# Mutating a minibinder against a DUF3024 protein

The target is a DUF3024 domain-containing protein from Propionibacteriaceae.

Target sequence: MSMQRREIDLVELWCRERTPENGWKHHPVVPQITGRHIDLIADADGIKTPIARLRYFGSPRGEGSWVLHWRDAEGTFQIYRNLPAVDAVSEILDFLASDPDPLFWA

Starting binder sequence: SERDYESFEEFLADLNRQLFEDFLRPKRERENGEADFTVEDILYALAGERERRIRRYERAVAA

Folding the sequences together gives this model.
Amino acid sequence: MSMQRREIDLVELWCRERTPENGWKHHPVVPQITGRHIDLIADADGIKTPIARLRYFGSPRGEGSWVLHWRDAEGTFQIYRNLPAVDAVSEILDFLASDPDPLFWA
Amino acid sequence: SERDYESFEEFLADLNRQLFEDFLRPKRERENGEADFTVEDILYALAGERERRIRRYERAVAA
Repeated sequence: MSMQRREIDLVELWCRERTPENGWKHHPVVPQITGRHIDLIADADGIKTPIARLRYFGSPRGEGSWVLHWRDAEGTFQIYRNLPAVDAVSEILDFLASDPDPLFWA
Repeated sequence: SERDYESFEEFLADLNRQLFEDFLRPKRERENGEADFTVEDILYALAGERERRIRRYERAVAA
């Protein structure tokens, strides 16, 4: 099963809301949707850097899971093991919005 | 229902069967167009679901 349009729309809206007017203290973020994951891309004055990956794992029974990944120093995405797999992408988005770990914004 | 099992061992055996069918049968997922799943991602998602299901069982039998 693929990502639902509603979930993609939530990520796109979340990214648009990351503005100084809303108190966002990091670079602007744009999503890049591919296959079964969404990359969050920081845009530092035209220099685009992936900072997180939201990976979707579909289930034959219709329930899906989302796993947060971070980008290590070598540029490889690794599972972020301080947040378990979740049933809704909004849980990952809320976690990221709480500014939980400077790892994502380095 | 979690309280319909005669033992934790019976529950766990059924749970492991369901998780195998849902998470470790990868051919169906690949045929649906997703090519970038890793074994690590599958196991992490499986571990999360297993933990949630065991906690639900424990709450049901404690009630």

Nothing here is measured in a lab: every structure and every effect is a computed prediction.

## Round 1

D to Q at position 41 leaves the binder's predicted hold on the target looser than that of the starting design, the current lead. The mutation removes a negative charge from the binder's second helix. Neither version is placed reliably on the target, so no contact explains the loss.

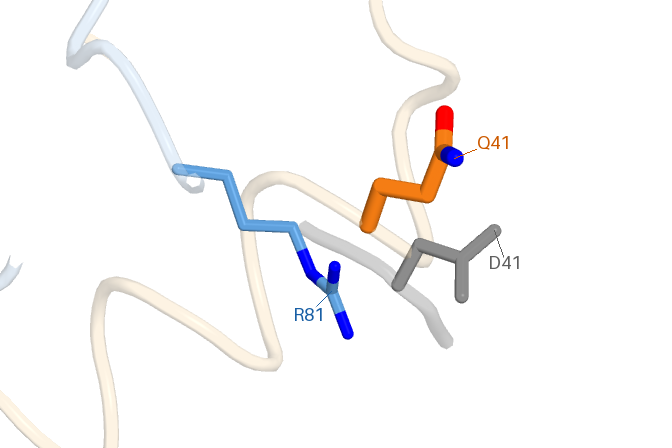
D to Q at position 41 near target R81, with the old binder laid onto the new pose (old side chain gray, new one orange, target residues blue). Here and below, any dashes link polar atoms that lie close in one sampled model; only those that persist from model to model count as bonds in the text.

## Round 2

R to P at position 52 is expected to weaken binding. Proline removes a positive charge from the second helix and cannot donate a backbone hydrogen bond. Either change could matter, but both poses are too uncertain to tell.

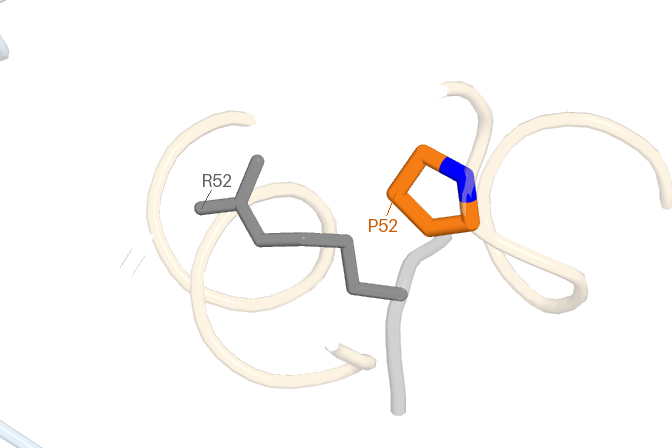
R to P at position 52, with the old binder laid onto the new pose and no target residue close enough to draw.

## Round 3

For the variant with E to M at position 40, the interface is predicted to bind worse. An acid early in the second helix becomes a flexible, nonpolar side chain. Without a dependable pose for either, the cause stays open.

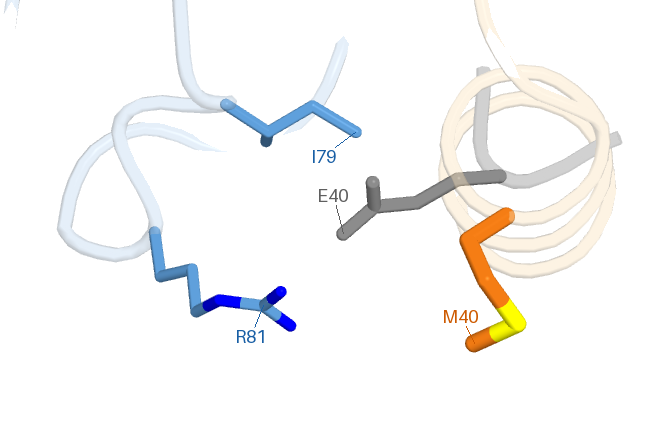
E to M at position 40, with target I79 and R81.

## Round 4

When E to V at position 40 is introduced, the modelled complex is weaker. Valine is branched and less suited to helices. Since methionine also loses, the position may prefer a polar or charged residue, though no trustworthy contacts confirm this.

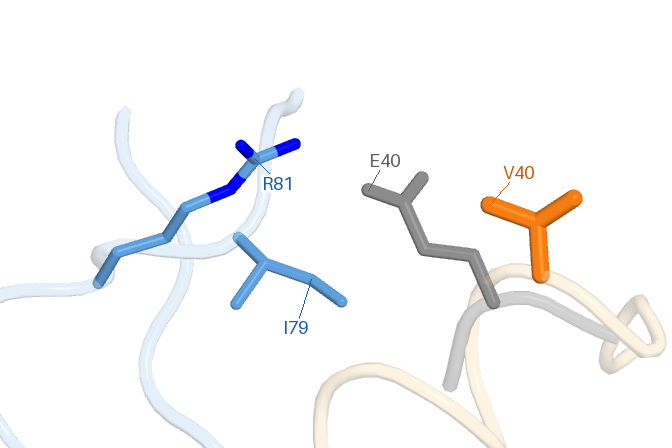
E to V at position 40, with target I79 and R81.

## Round 5

With the current lead as the baseline, R to Q at position 53 lowers predicted affinity. Glutamine keeps this second-helix site polar but drops its charge. The binder's placement remains unresolved, leaving the result unexplained.

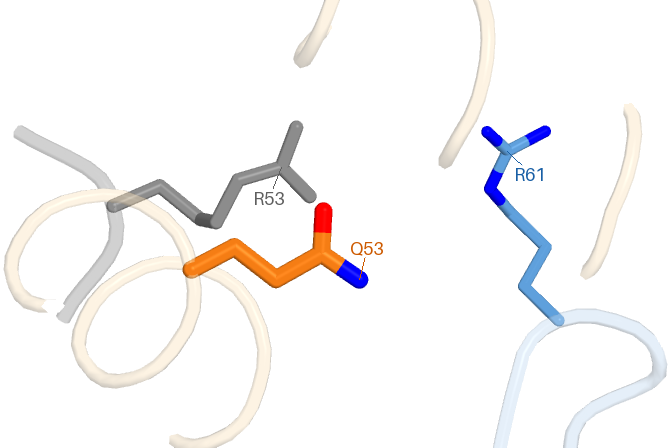
R to Q at position 53, with target R61.

## Round 6

The short version for E to I at position 34: binding is predicted to worsen. The site lies in the loop between the binder's helices, where a greasy side chain may be poorly accommodated. Neither pose is firm enough to check that idea.

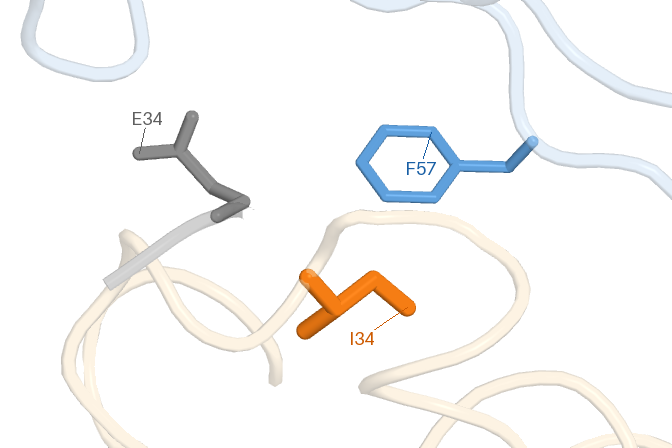
E to I at position 34 near target F57, with the old binder laid onto the new pose.

## Round 7

R to E at position 52 loosens the binder's computed hold, again with no reliable pose. Glutamate reverses the charge but, unlike proline, suits a helix. Both mutations lose, which suggests that arginine itself contributes something.

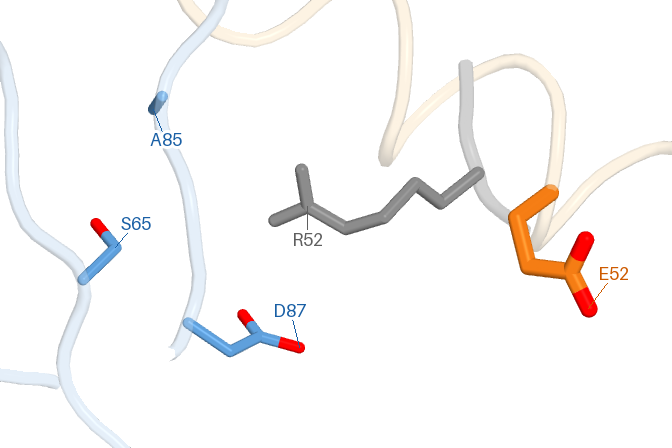
R to E at position 52, with target S65, A85 and D87.

## Round 8

D to G at position 22 is expected to weaken binding. Glycine removes an acid from the first helix and makes the backbone more flexible, and the uncertain poses cannot separate those effects. The starting design remains the current lead.

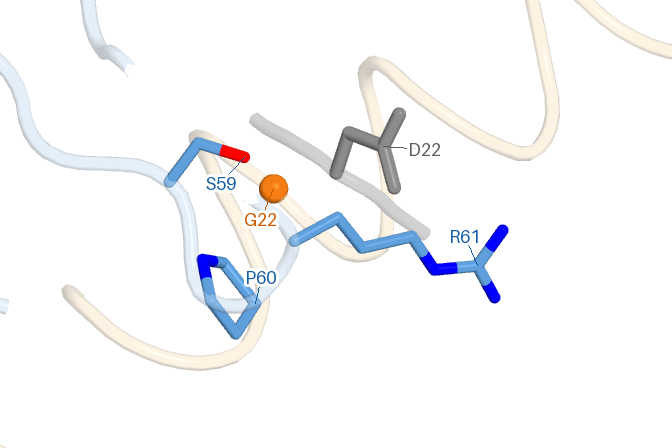
D to G at position 22, with target S59, P60 and R61.

## Round 9

For the variant with F to W at position 37, the interface is predicted to bind better. With phenylalanine at this loop position, the binder has no settled placement. With tryptophan it has one, and the new ring rests against target R36 and F57.

Tryptophan's broader face suits both an aromatic neighbor and the flat, charged end of an arginine, so it plausibly anchors the loop. This variant becomes the current lead, and W37 is carried forward.

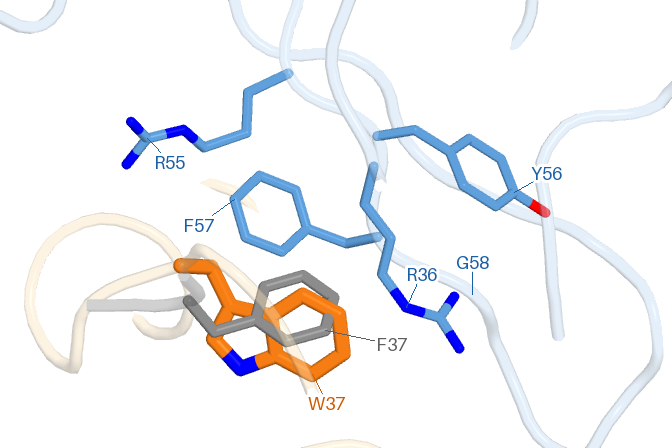
F to W at position 37, with target R36, R55, Y56, F57 and G58.

## Round 10

When E to Y at position 49 is introduced, the modelled complex is far weaker. In the current lead, E49 on the second helix lies near target E63, so removing its charge might seem helpful. Yet the tyrosine variant loses its defined pose. The ring may be too bulky, but the original contact does not explain so large a drop.

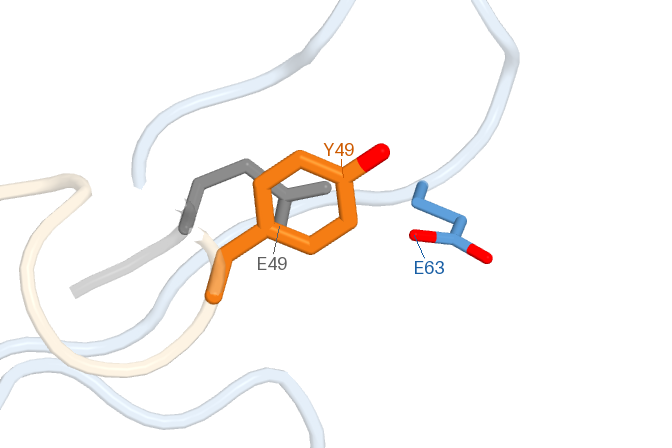
E to Y at position 49 near target E63, with the variant laid onto the earlier design's pose.

## Round 11

Relative to the current lead, A to I at position 45 lowers predicted affinity. Binder A45, on the second helix, sits against target F57, whereas the isoleucine variant cannot be placed with confidence. Alanine's methyl group probably lets the helix approach the ring more closely than a larger, branched side chain allows.

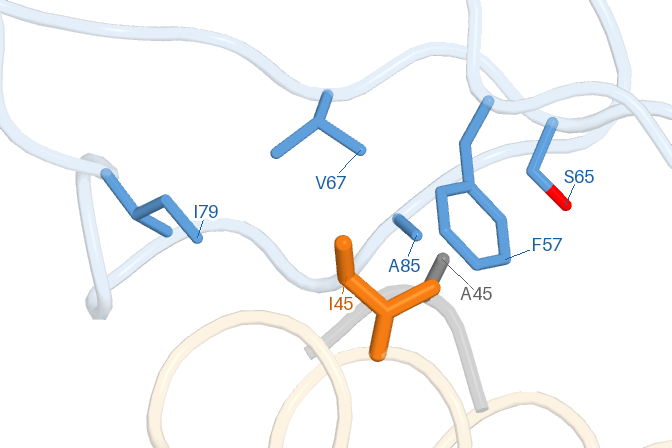
A to I at position 45, with target F57, S65, V67, I79 and A85.

## Round 12

The short version for R to H at position 52: worse binding is expected. In the current lead, R52 forms a salt bridge with target D87, hydrogen bonds to the backbone of target A85 and lies against target V86 and D87. With histidine, the pose becomes uncertain.

Histidine is shorter and mostly neutral. Like proline and glutamate earlier, it lacks arginine's combination of reach and positive charge, which may account for all three losses.

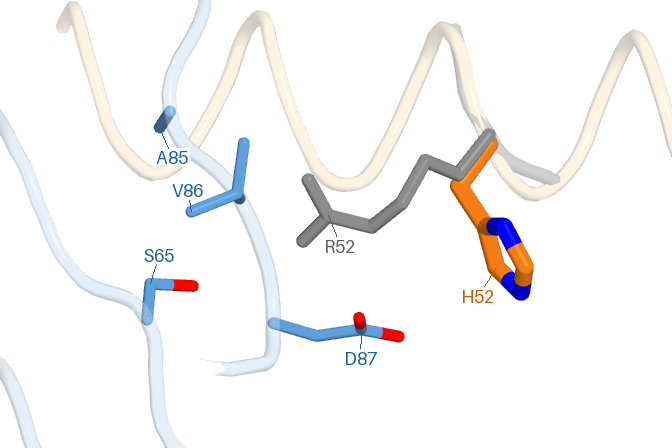
R to H at position 52 near target S65, A85, V86 and D87, with the variant laid onto the earlier design's pose.

## Round 13

P to F at position 26 leaves the binder's predicted hold far tighter than the current lead's. Proline, in the first helix, makes no consistent target contact, while phenylalanine settles against target F57 and G58. A ring suits this spot because glycine leaves the backbone accessible beside an aromatic partner.

Contacts also shift elsewhere. Binder R25 gains a hydrogen bond to the backbone of target G58, and binder E29 and D36 gain salt bridges to target R36 and R55, respectively. Binder D36 loses its backbone hydrogen bond to target R55, and packing is lost between binder D22 and target R61 and between binder Y44 and target A85.

The gain may come from the added ring, from relieving the helix of a proline, or both. The current lead now carries F26 and W37.

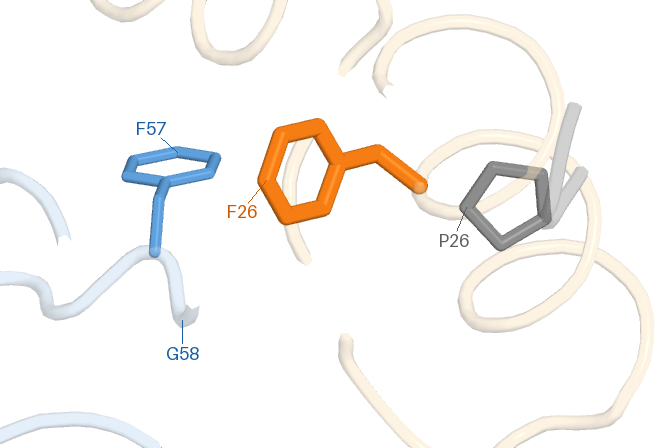
P to F at position 26 near target F57 and G58, with the old binder laid onto the new pose.

## Round 14

E to R at position 40 is expected to leave binding about as it is. Glutamate touches target I79 and forms a salt bridge with target R81. Arginine keeps the first contact but puts a positive charge beside R81, so the bridge appears dispensable here.

A long, charged side chain of either sign may suffice. That would fit the losses with methionine and valine, although those arise in the starting design. The current lead keeps E40.

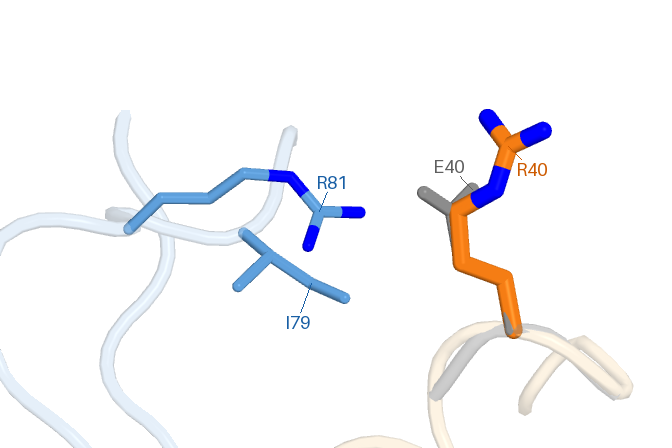
E to R at position 40, with target I79 and R81.

## Round 15

For the variant with W to L at position 37, the modelled interface binds worse. Tryptophan spans target R36, R55 and F57, but leucine reaches only F57. Binder F26 also loses its contact with target G58. Since both leucine and phenylalanine fare worse than tryptophan, the site seems to reward a broad ring over hydrophobicity alone.

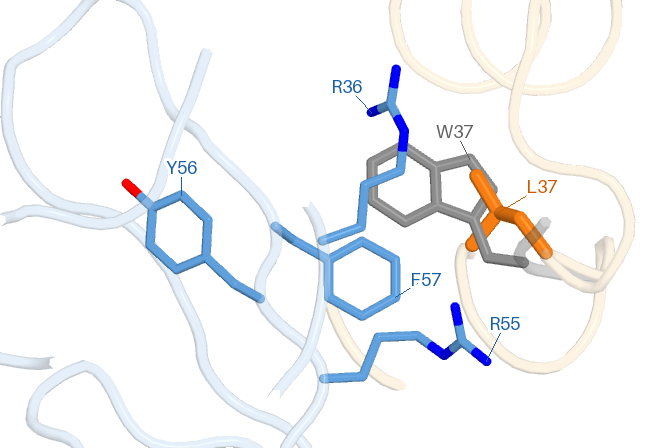
W to L at position 37, with target R36, R55, Y56 and F57.

## Round 16

When E to K at position 29 is introduced, the complex is predicted to be weaker. The salt bridge from this first-helix site to target R36 gives way to two neighboring positive charges, the likely cause of the loss.

Binder R25 gains contact with target P60, and binder E49 is no longer close to target E63, but these changes evidently do not compensate. Charge reversal thus appears costlier here than at position 40.

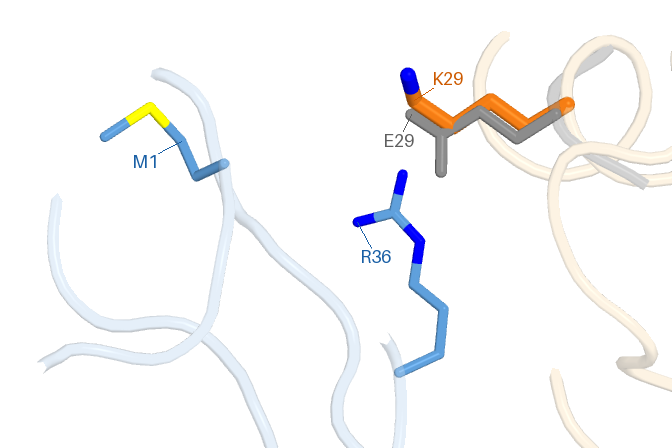
E to K at position 29, with target M1 and R36.

## Round 17

With the current lead as the baseline, I to F at position 42 sharply lowers predicted affinity. Binder I42, on the second helix, only grazes target F57, yet the variant has no dependable pose. So slight a contact does not explain the drop. One possibility is that the larger ring disturbs the binder's own packing.

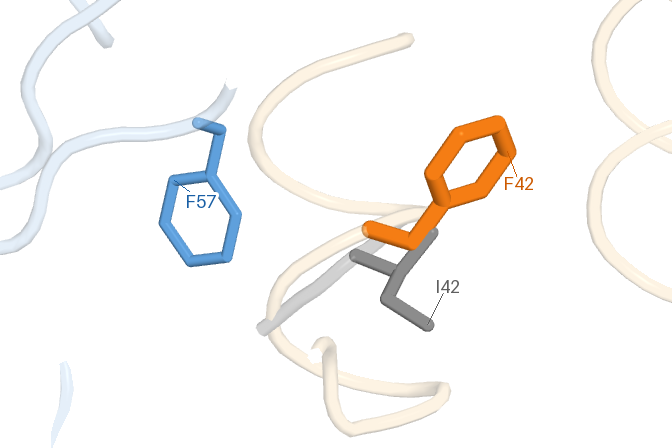
I to F at position 42, with target F57.

## Round 18

The short version for R to N at position 56: essentially no change in predicted binding. Binder R56, late in the second helix, forms a salt bridge with target E63, while the shorter asparagine finds no lasting partner.

The unfavorable pairing of binder E49 with target E63 also disappears. The two effects may cancel, or the bridge may simply be worth little. The current lead keeps R56.

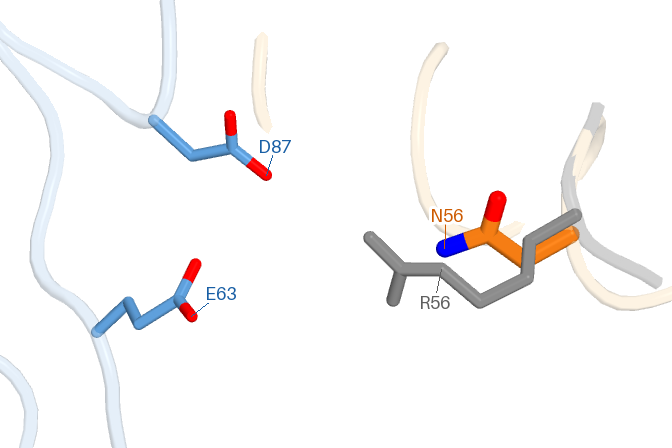
R to N at position 56, with target E63 and D87.

## Round 19

G to N at position 48 leaves the binder's computed hold looser. Glycine, on the second helix, just brushes target A85. Asparagine presses against target P84 and A85, and binder Q18 gains a hydrogen bond to target R61.

However, binder Y44 loses both its hydrogen bond to the backbone of target R81 and its packing against target P84. Binder E49 also ceases to neighbor target E63. The added side chain probably displaces Y44, one helical turn away, costing more than the new contacts return.

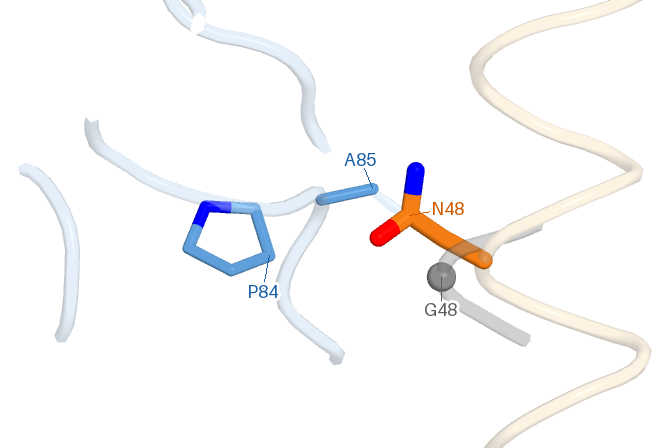
G to N at position 48, with target P84 and A85.

## The best design

The best design is the lead from round 13, which combines F to W at position 37 with P to F at position 26. It has a confidently modelled interface and is predicted to bind far better than the start.

Final binder sequence: SERDYESFEEFLADLNRQLFEDFLRFKRERENGEADWTVEDILYALAGERERRIRRYERAVAA

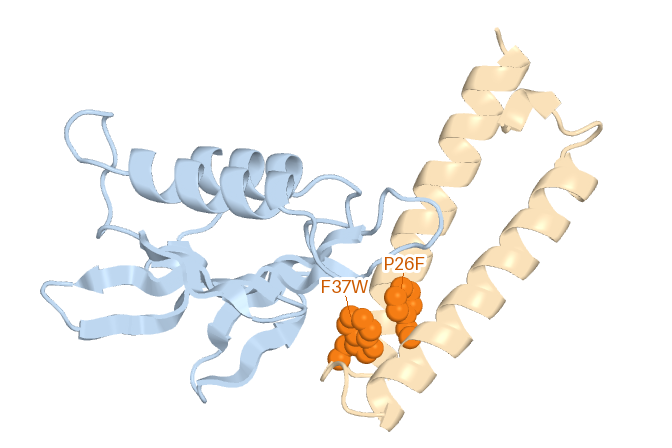
The whole final complex, with the target pale blue, the binder pale orange and the side chains that differ from the start as orange spheres.

## What this target wants from a binder

The predictions favor aromatic side chains around target F57: tryptophan at binder position 37, which also reaches target R36 and R55, and phenylalanine at 26, which also covers target G58. They favor an acid at 29 facing target R36, and arginine at 52 to reach target S65, A85 and D87.

In the final model, binder D41 pairs with target R55 and hydrogen bonds to target H69, while binder D22 pairs with target R61. Both fit the early losses on removing those acids. Binder Y44 lies across target V67, I79, R81 and P84 and looks important, though it is never mutated. The salt bridges from binder positions 40 and 56 appear optional.

The predictions argue against extra bulk at binder A45 and G48, phenylalanine at 42, tyrosine at 49, a positive charge at 29, a smaller side chain at 37 and giving up arginine at 52.